User: What chemical problem does this site pose for a nanobody?

Reply: The target, a DUF3293 domain-containing protein from Burkholderiaceae, presents helices and loops where oily side chains lie among acids and bases. A binder must cover the former without stranding the latter. All structures and outcomes here are computed predictions, not assay measurements.

User: The target sequence is: MDIRTKYEKLYKAATYKIHSVPPIPLKIDERNPELVKLMKKHQLKNAAIITPCNPGSCKMPMDYNERRIEFFKEILEQRKYFYLPADNCDKETGHWHEPSFWITDIRLPEAKQLAIDFGQNAFVYTTSYAAPRLIWLIKEKR
The starting nanobody is: EVQLVESGGGLVQAGGSLRLSCVASGIIVSTRIMAWYRQPPGNERDWVATIYQDTTIYADSVKGRFTVSRDNAKNTLYLQMNSLEPEDTATYYCWDFARVIWGQGTLVTVSS

Backbone model:
Amino acid sequence: MDIRTKYEKLYKAATYKIHSVPPIPLKIDERNPELVKLMKKHQLKNAAIITPCNPGSCKMPMDYNERRIEFFKEILEQRKYFYLPADNCDKETGHWHEPSFWITDIRLPEAKQLAIDFGQNAFVYTTSYAAPRLIWLIKEKR
Amino acid sequence: EVQLVESGGGLVQAGGSLRLSCVASGIIVSTRIMAWYRQPPGNERDWVATIYQDTTIYADSVKGRFTVSRDNAKNTLYLQMNSLEPEDTATYYCWDFARVIWGQGTLVTVSS
Repeated sequence: MDIRTKYEKLYKAATYKIHSVPPIPLKIDERNPELVKLMKKHQLKNAAIITPCNPGSCKMPMDYNERRIEFFKEILEQRKYFYLPADNCDKETGHWHEPSFWITDIRLPEAKQLAIDFGQNAFVYTTSYAAPRLIWLIKEKR
Repeated sequence: EVQLVESGGGLVQAGGSLRLSCVASGIIVSTRIMAWYRQPPGNERDWVATIYQDTTIYADSVKGRFTVSRDNAKNTLYLQMNSLEPEDTATYYCWDFARVIWGQGTLVTVSS
């Protein structure tokens, strides 16, 4: 079973919250007028929600994830990306809660590479003109 | 498939130096976020340093004494440890941020 088949239903069921003021909860493939309004107000076309935590959806100890979060922030700041805190959770069960970041003005190739470097299966791409969508990071077989 | 093999540990006197190596296969070290961790005897693993492209960060306890580097031709990550203290005694592990598997590590013992 490939990674997408294993996790797609779970990832689409999650709520992805951007910690703006007020917070904006997103669902995959559902257009969000408040997100569009925020992005257009600030002339943003592209953004991504990426978690540095739990590579491959393997839950890691809190200390391990804290180091990943700190390094992720260092990379974003050194590359001059503006970002807001975000998280994703399974609101139906409450069993999964993951810190993440909403990163603005990041182009799709750069977002893909960053997510790959942190071992993620997928991330959320957010634009001012379409619903949030999952971008899958499928490893090619050799 | 993916392997990280640490080496270069041993017994060294306080104030001495040692260089650890982490030889990788199945990944290209220069394209990855790589880290060093250490596990002192009877304690949990502590983060030591992380390197990615031009960015390197160190734990406060080793800053100024330890240096991380890479040799891309050998696909190898290094940890140069100078001014070693008995508190640096630990098993040292290298780590690829995209992986969840620890290797065997290499033991460093610093005597007074």

Numbering runs sequentially along each chain, without an antibody scheme. The first trial is W95L, in the nanobody's CDR3. The starting design has no reliable pose, so W95 has no known partners. What happens?

Reply: The mutation outperforms the start in silico and gives the working design. L95 makes no consistent contact with the target, so the contacts leave the gain unexplained.

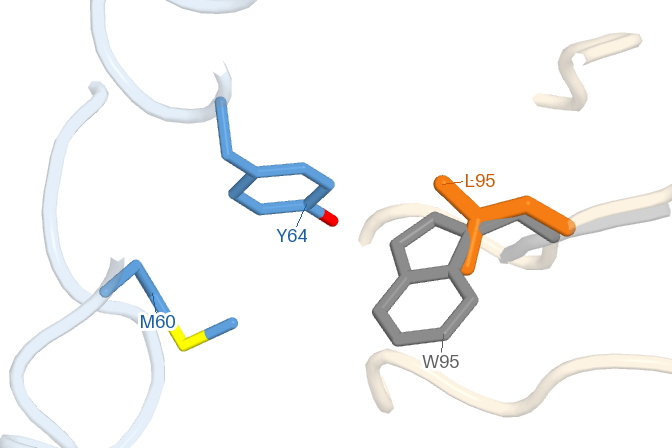
W95L near target M60 and Y64, with the old side chain gray, the new one orange and target residues blue. Here and below, any dashes link polar atoms that lie close in one sampled model; the text follows the consensus of the predictions, so the two can differ.

User: In CDR2, T55 lies against target F71 and Q78, hydrogen bonding to the latter. What about T55I?

Reply: It brings a predicted gain and is kept. Isoleucine gives up the hydrogen bond but touches target I75 as well as F71 and Q78. Covering more of this oily helix face probably outweighs the polar bond.

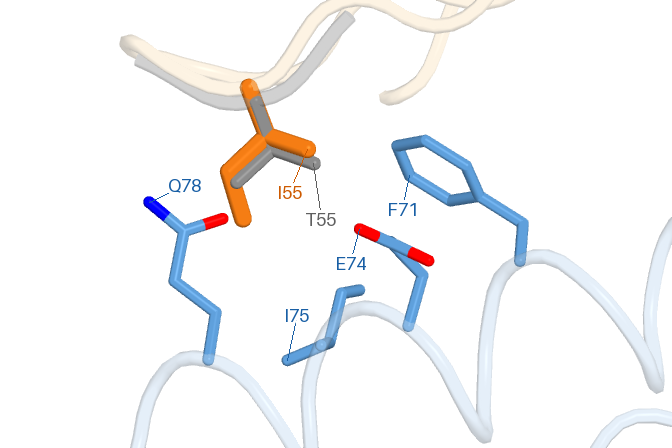
T55I beside target F71, I75 and Q78.

User: Next is T50Y+A98H. T50 in CDR2 rests on target F71, while A98 in CDR3 grazes target P55, R68 and I116 through G119.

Reply: The pair underperforms badly in silico and is dropped. No reliable pose remains. Both side chains grow, so crowding is plausible, but neither can be blamed individually.

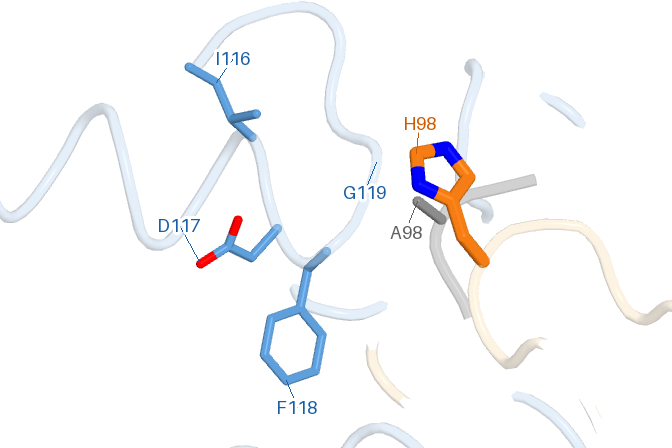
A98H beside target I116, D117, F118 and G119.

User: R99 in CDR3 sits close to another positive charge, target R142. How does R99L fare?

Reply: A predicted gain puts it in the working design. L99 finds no lasting partner, so relief of repulsion is the likely reason. Elsewhere, binder L95 reaches target Y64, while binder V100 and W102 lose target M60 and Y64, respectively.

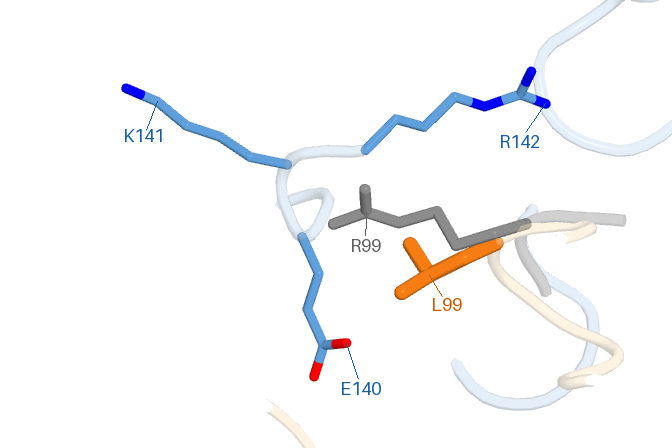
R99L near target E140, K141 and R142.

User: And I51L, in CDR2, where isoleucine only brushes target F71?

Reply: It underperforms in silico and is set aside. Leucine brushes F71 too, so the contacts offer no explanation.

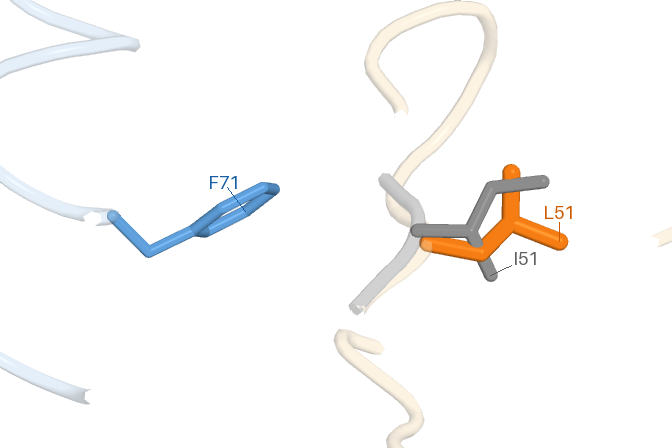
I51L near target F71.

User: What about I28T+I57K? I28 in CDR1 has no regular partner, and I57 in CDR2 leans on target E70 and F71.

Reply: The result is a predicted loss, and neither is kept. T28 stays clear of the target, K57 touches target F71 and E74, and binder V100 regains target M60. Which mutation costs more is unclear.

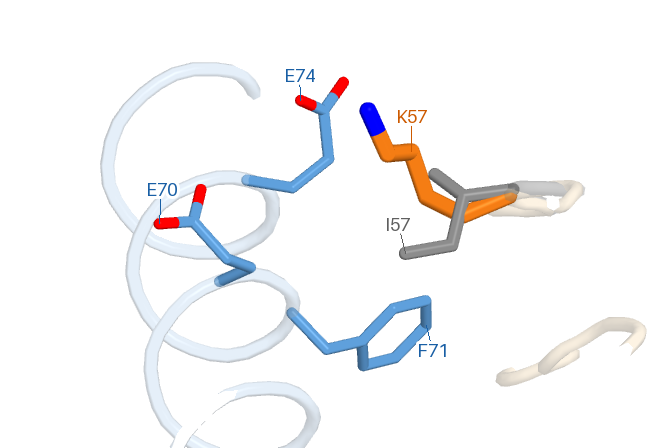
I57K beside target E70, F71 and E74.

User: Now I57K+V100W, with I57 still on target E70 and F71, and V100 in CDR3 against target P55.

Reply: This pair outperforms the working design in silico, and both carry forward. K57 touches target F71 and forms a salt bridge with E74, while W100 spreads across target M60, Y64 and R68. Binder W102 replaces L95 on target Y64, and binder E44 nears the like-charged target D63. The broad indole ring and the salt bridge could each help; this trial cannot separate them.

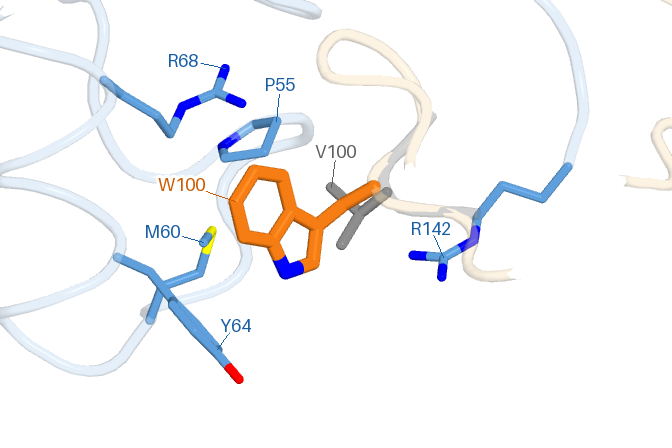
V100W among target P55, M60, Y64 and R68.

User: R32 in CDR1 forms a salt bridge with target E140, as K57 does with E74. What does R32Y+K57D do?

Reply: It produces a large predicted loss and is discarded. Both bridges vanish: Y32 lies against target R142, and D57 keeps only target F71, which binder F97 loses. Placing an acid near target E74 may add repulsion, though the mutations share the blame.

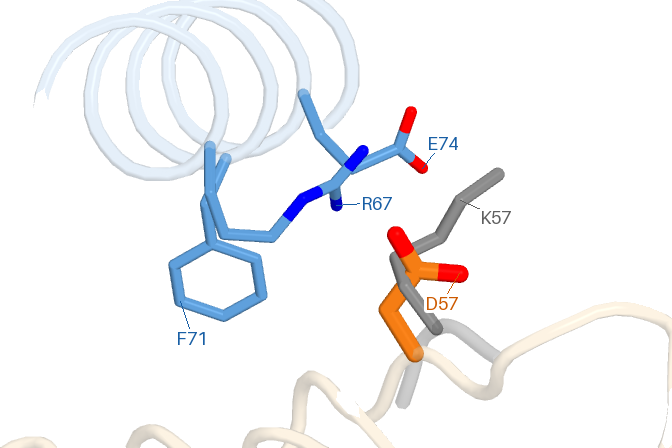
K57D beside target R67, F71 and E74.

User: And R32T+D54R? R32 pairs with target E140, and D54 in CDR2 skims target Q78.

Reply: The combination underperforms in silico, so the working design stands. Neither new residue holds a target contact. Losing the E140 bridge may matter, but D54R could contribute too.

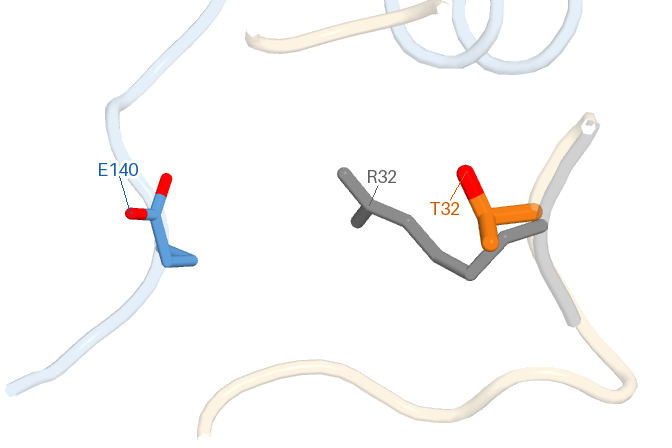
R32T near target E140.

User: I33 in CDR1 nestles against target F71, D117 and F118. What follows from I33L?

Reply: A large predicted loss rules it out. Leucine retains both phenylalanines but loses D117, and binder F97 comes off target F71 and F118. A new bridge from binder K57 to target E70 does not compensate. Moving the side chain's branch point apparently upsets a closely fitted cluster.

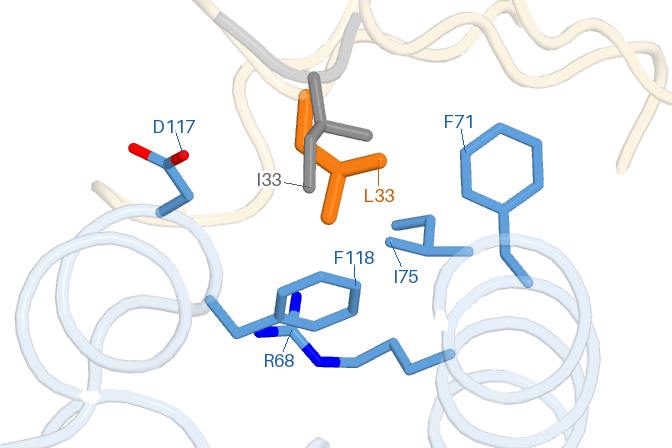
I33L among target F71, D117 and F118.

User: W100 covers target M60, Y64 and R68. How about W100Q?

Reply: It underperforms by a wide margin in silico and is not kept. Glutamine touches target P55 and M60 but leaves Y64 and R68, which probably favor a broad aromatic surface.

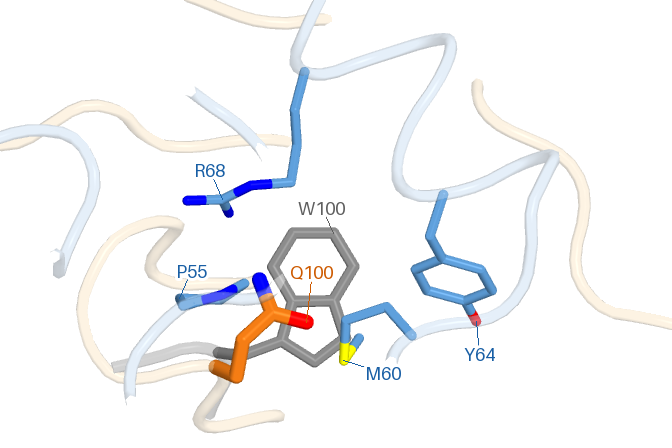
W100Q among target P55, M60, Y64 and R68.

User: Next is Y52Q+I55T, both in CDR2. Y52 contacts target F71, I75 and D117, hydrogen bonding to D117, while I55 covers target F71, I75 and Q78.

Reply: The predicted loss is large, and both are dropped. Q52 hydrogen bonds to target R79 and D117, and T55 to Q78. Both still touch F71, but neither reaches I75, and binder Q53 loses its hydrogen bond to R79. Polar bonds seem a poor substitute for nonpolar cover here.

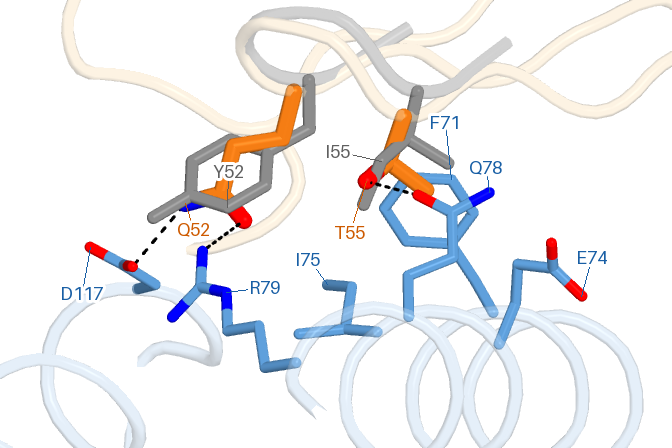
Y52Q+I55T beside target F71, I75, Q78, R79 and D117.

User: K57 touches target F71 and bridges to E74. What happens with K57V?

Reply: It comes out about level in silico, and lysine stays. Valine touches both residues without a salt bridge, suggesting that the charge is dispensable. That also points to W100 as the likelier source of the I57K+V100W gain.

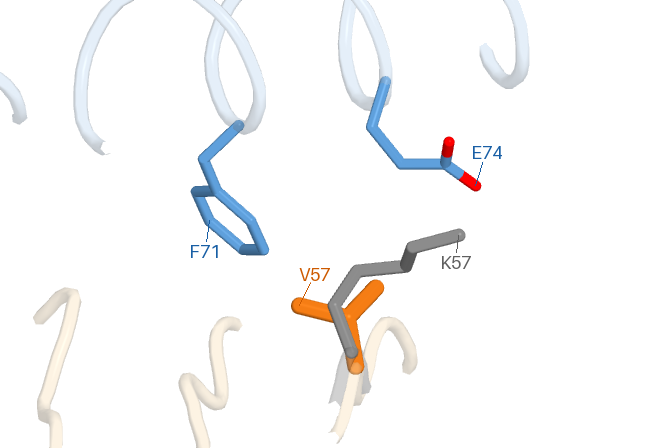
K57V beside target F71 and E74.

User: What about I55T alone, where isoleucine spans target F71, I75 and Q78?

Reply: It gives a predicted loss and is not adopted. Threonine keeps F71 and hydrogen bonds to Q78 but misses I75, mirroring the T55I trial. The drop is smaller than with Y52Q+I55T, so Y52 probably contributes in its own right.

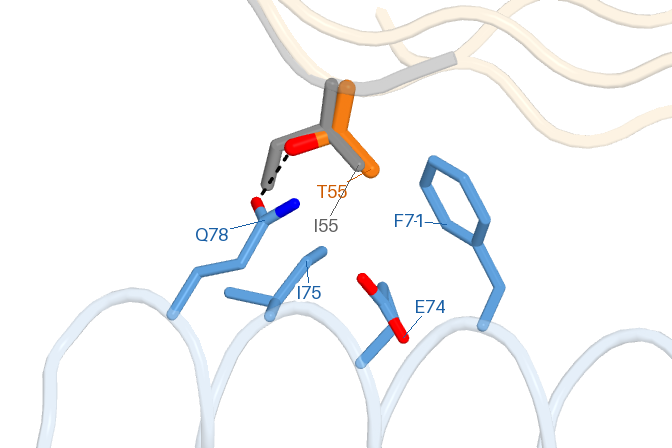
I55T beside target F71, I75 and Q78.

User: And I55V, starting from those same three contacts?

Reply: Valine also underperforms in silico, so isoleucine remains. It touches only target F71. Being nonpolar is apparently not enough: the position seems to need isoleucine's extra carbon to reach I75.

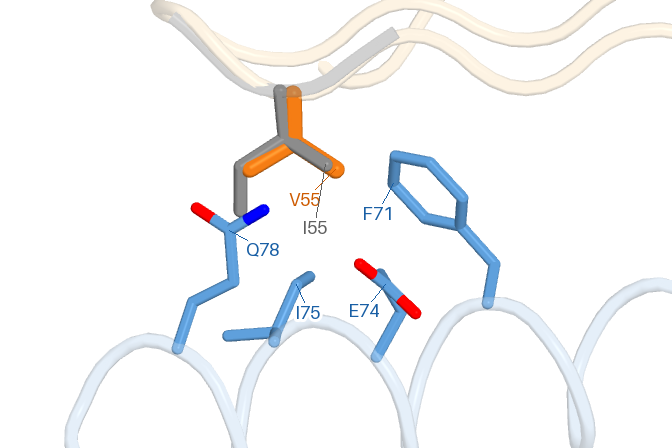
I55V beside target F71, I75 and Q78.

User: A98 lightly touches target P55 and I116 through G119. How does A98E fare?

Reply: It is discarded after a large predicted loss. Glutamate touches target I116 and forms a salt bridge with R142, which also hydrogen bonds to binder T31. However, binder R32 now sits near that same positive charge, and binder F97 loses target F71. As A98H hinted, the spot may have little room for a larger side chain.

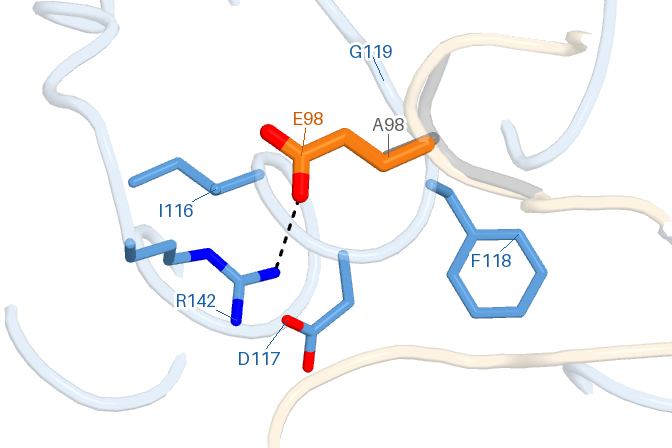
A98E near target I116, D117, F118 and R142.

User: What does W100G do, removing the ring that lies over target M60, Y64 and R68?

Reply: It underperforms heavily in silico and is rejected. Glycine merely grazes Y64. Together with W100Q, this suggests that the tryptophan's broad contact is a mainstay of the modelled interface.

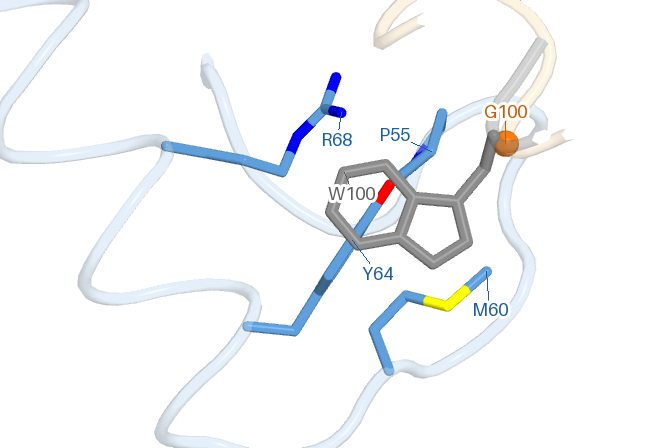
W100G among target P55, M60, Y64 and R68.

User: Which design is best overall?

Reply: The one carrying T55I+I57K+W95L+R99L+V100W, which far outperforms the start in silico and has a confidently predicted interface.

Its sequence is: EVQLVESGGGLVQAGGSLRLSCVASGIIVSTRIMAWYRQPPGNERDWVATIYQDITKYADSVKGRFTVSRDNAKNTLYLQMNSLEPEDTATYYCLDFALWIWGQGTLVTVSS

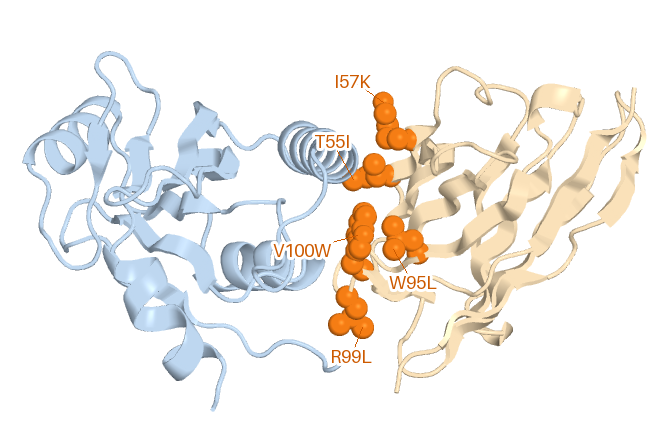
The whole final complex, with the target pale blue, the binder pale orange and side chains that differ from the start as orange spheres.

User: So what does this target want from a binder?

Reply: The predictions favor close nonpolar cover of two patches. Around target F71, I75 and F118, that means isoleucine at binder positions 33 and 55 and probably tyrosine at 52, alongside T50 and F97, whose individual contributions are not isolated. Over target M60, Y64 and R68, it means tryptophan at binder position 100, with framework Y37 and W102 also meeting Y64.

At the edges, the predictions favor leucine over arginine at binder position 99, near target R142, and leucine over tryptophan at 95. Binder R32 may help by pairing with target E140, while position 57 accepts lysine or valine. They disfavor leucine at binder positions 33 and 51, shorter side chains at 55, glutamine or glycine at 100, and probably anything bulky at 98. New polar bonds do not appear to repay lost nonpolar contact.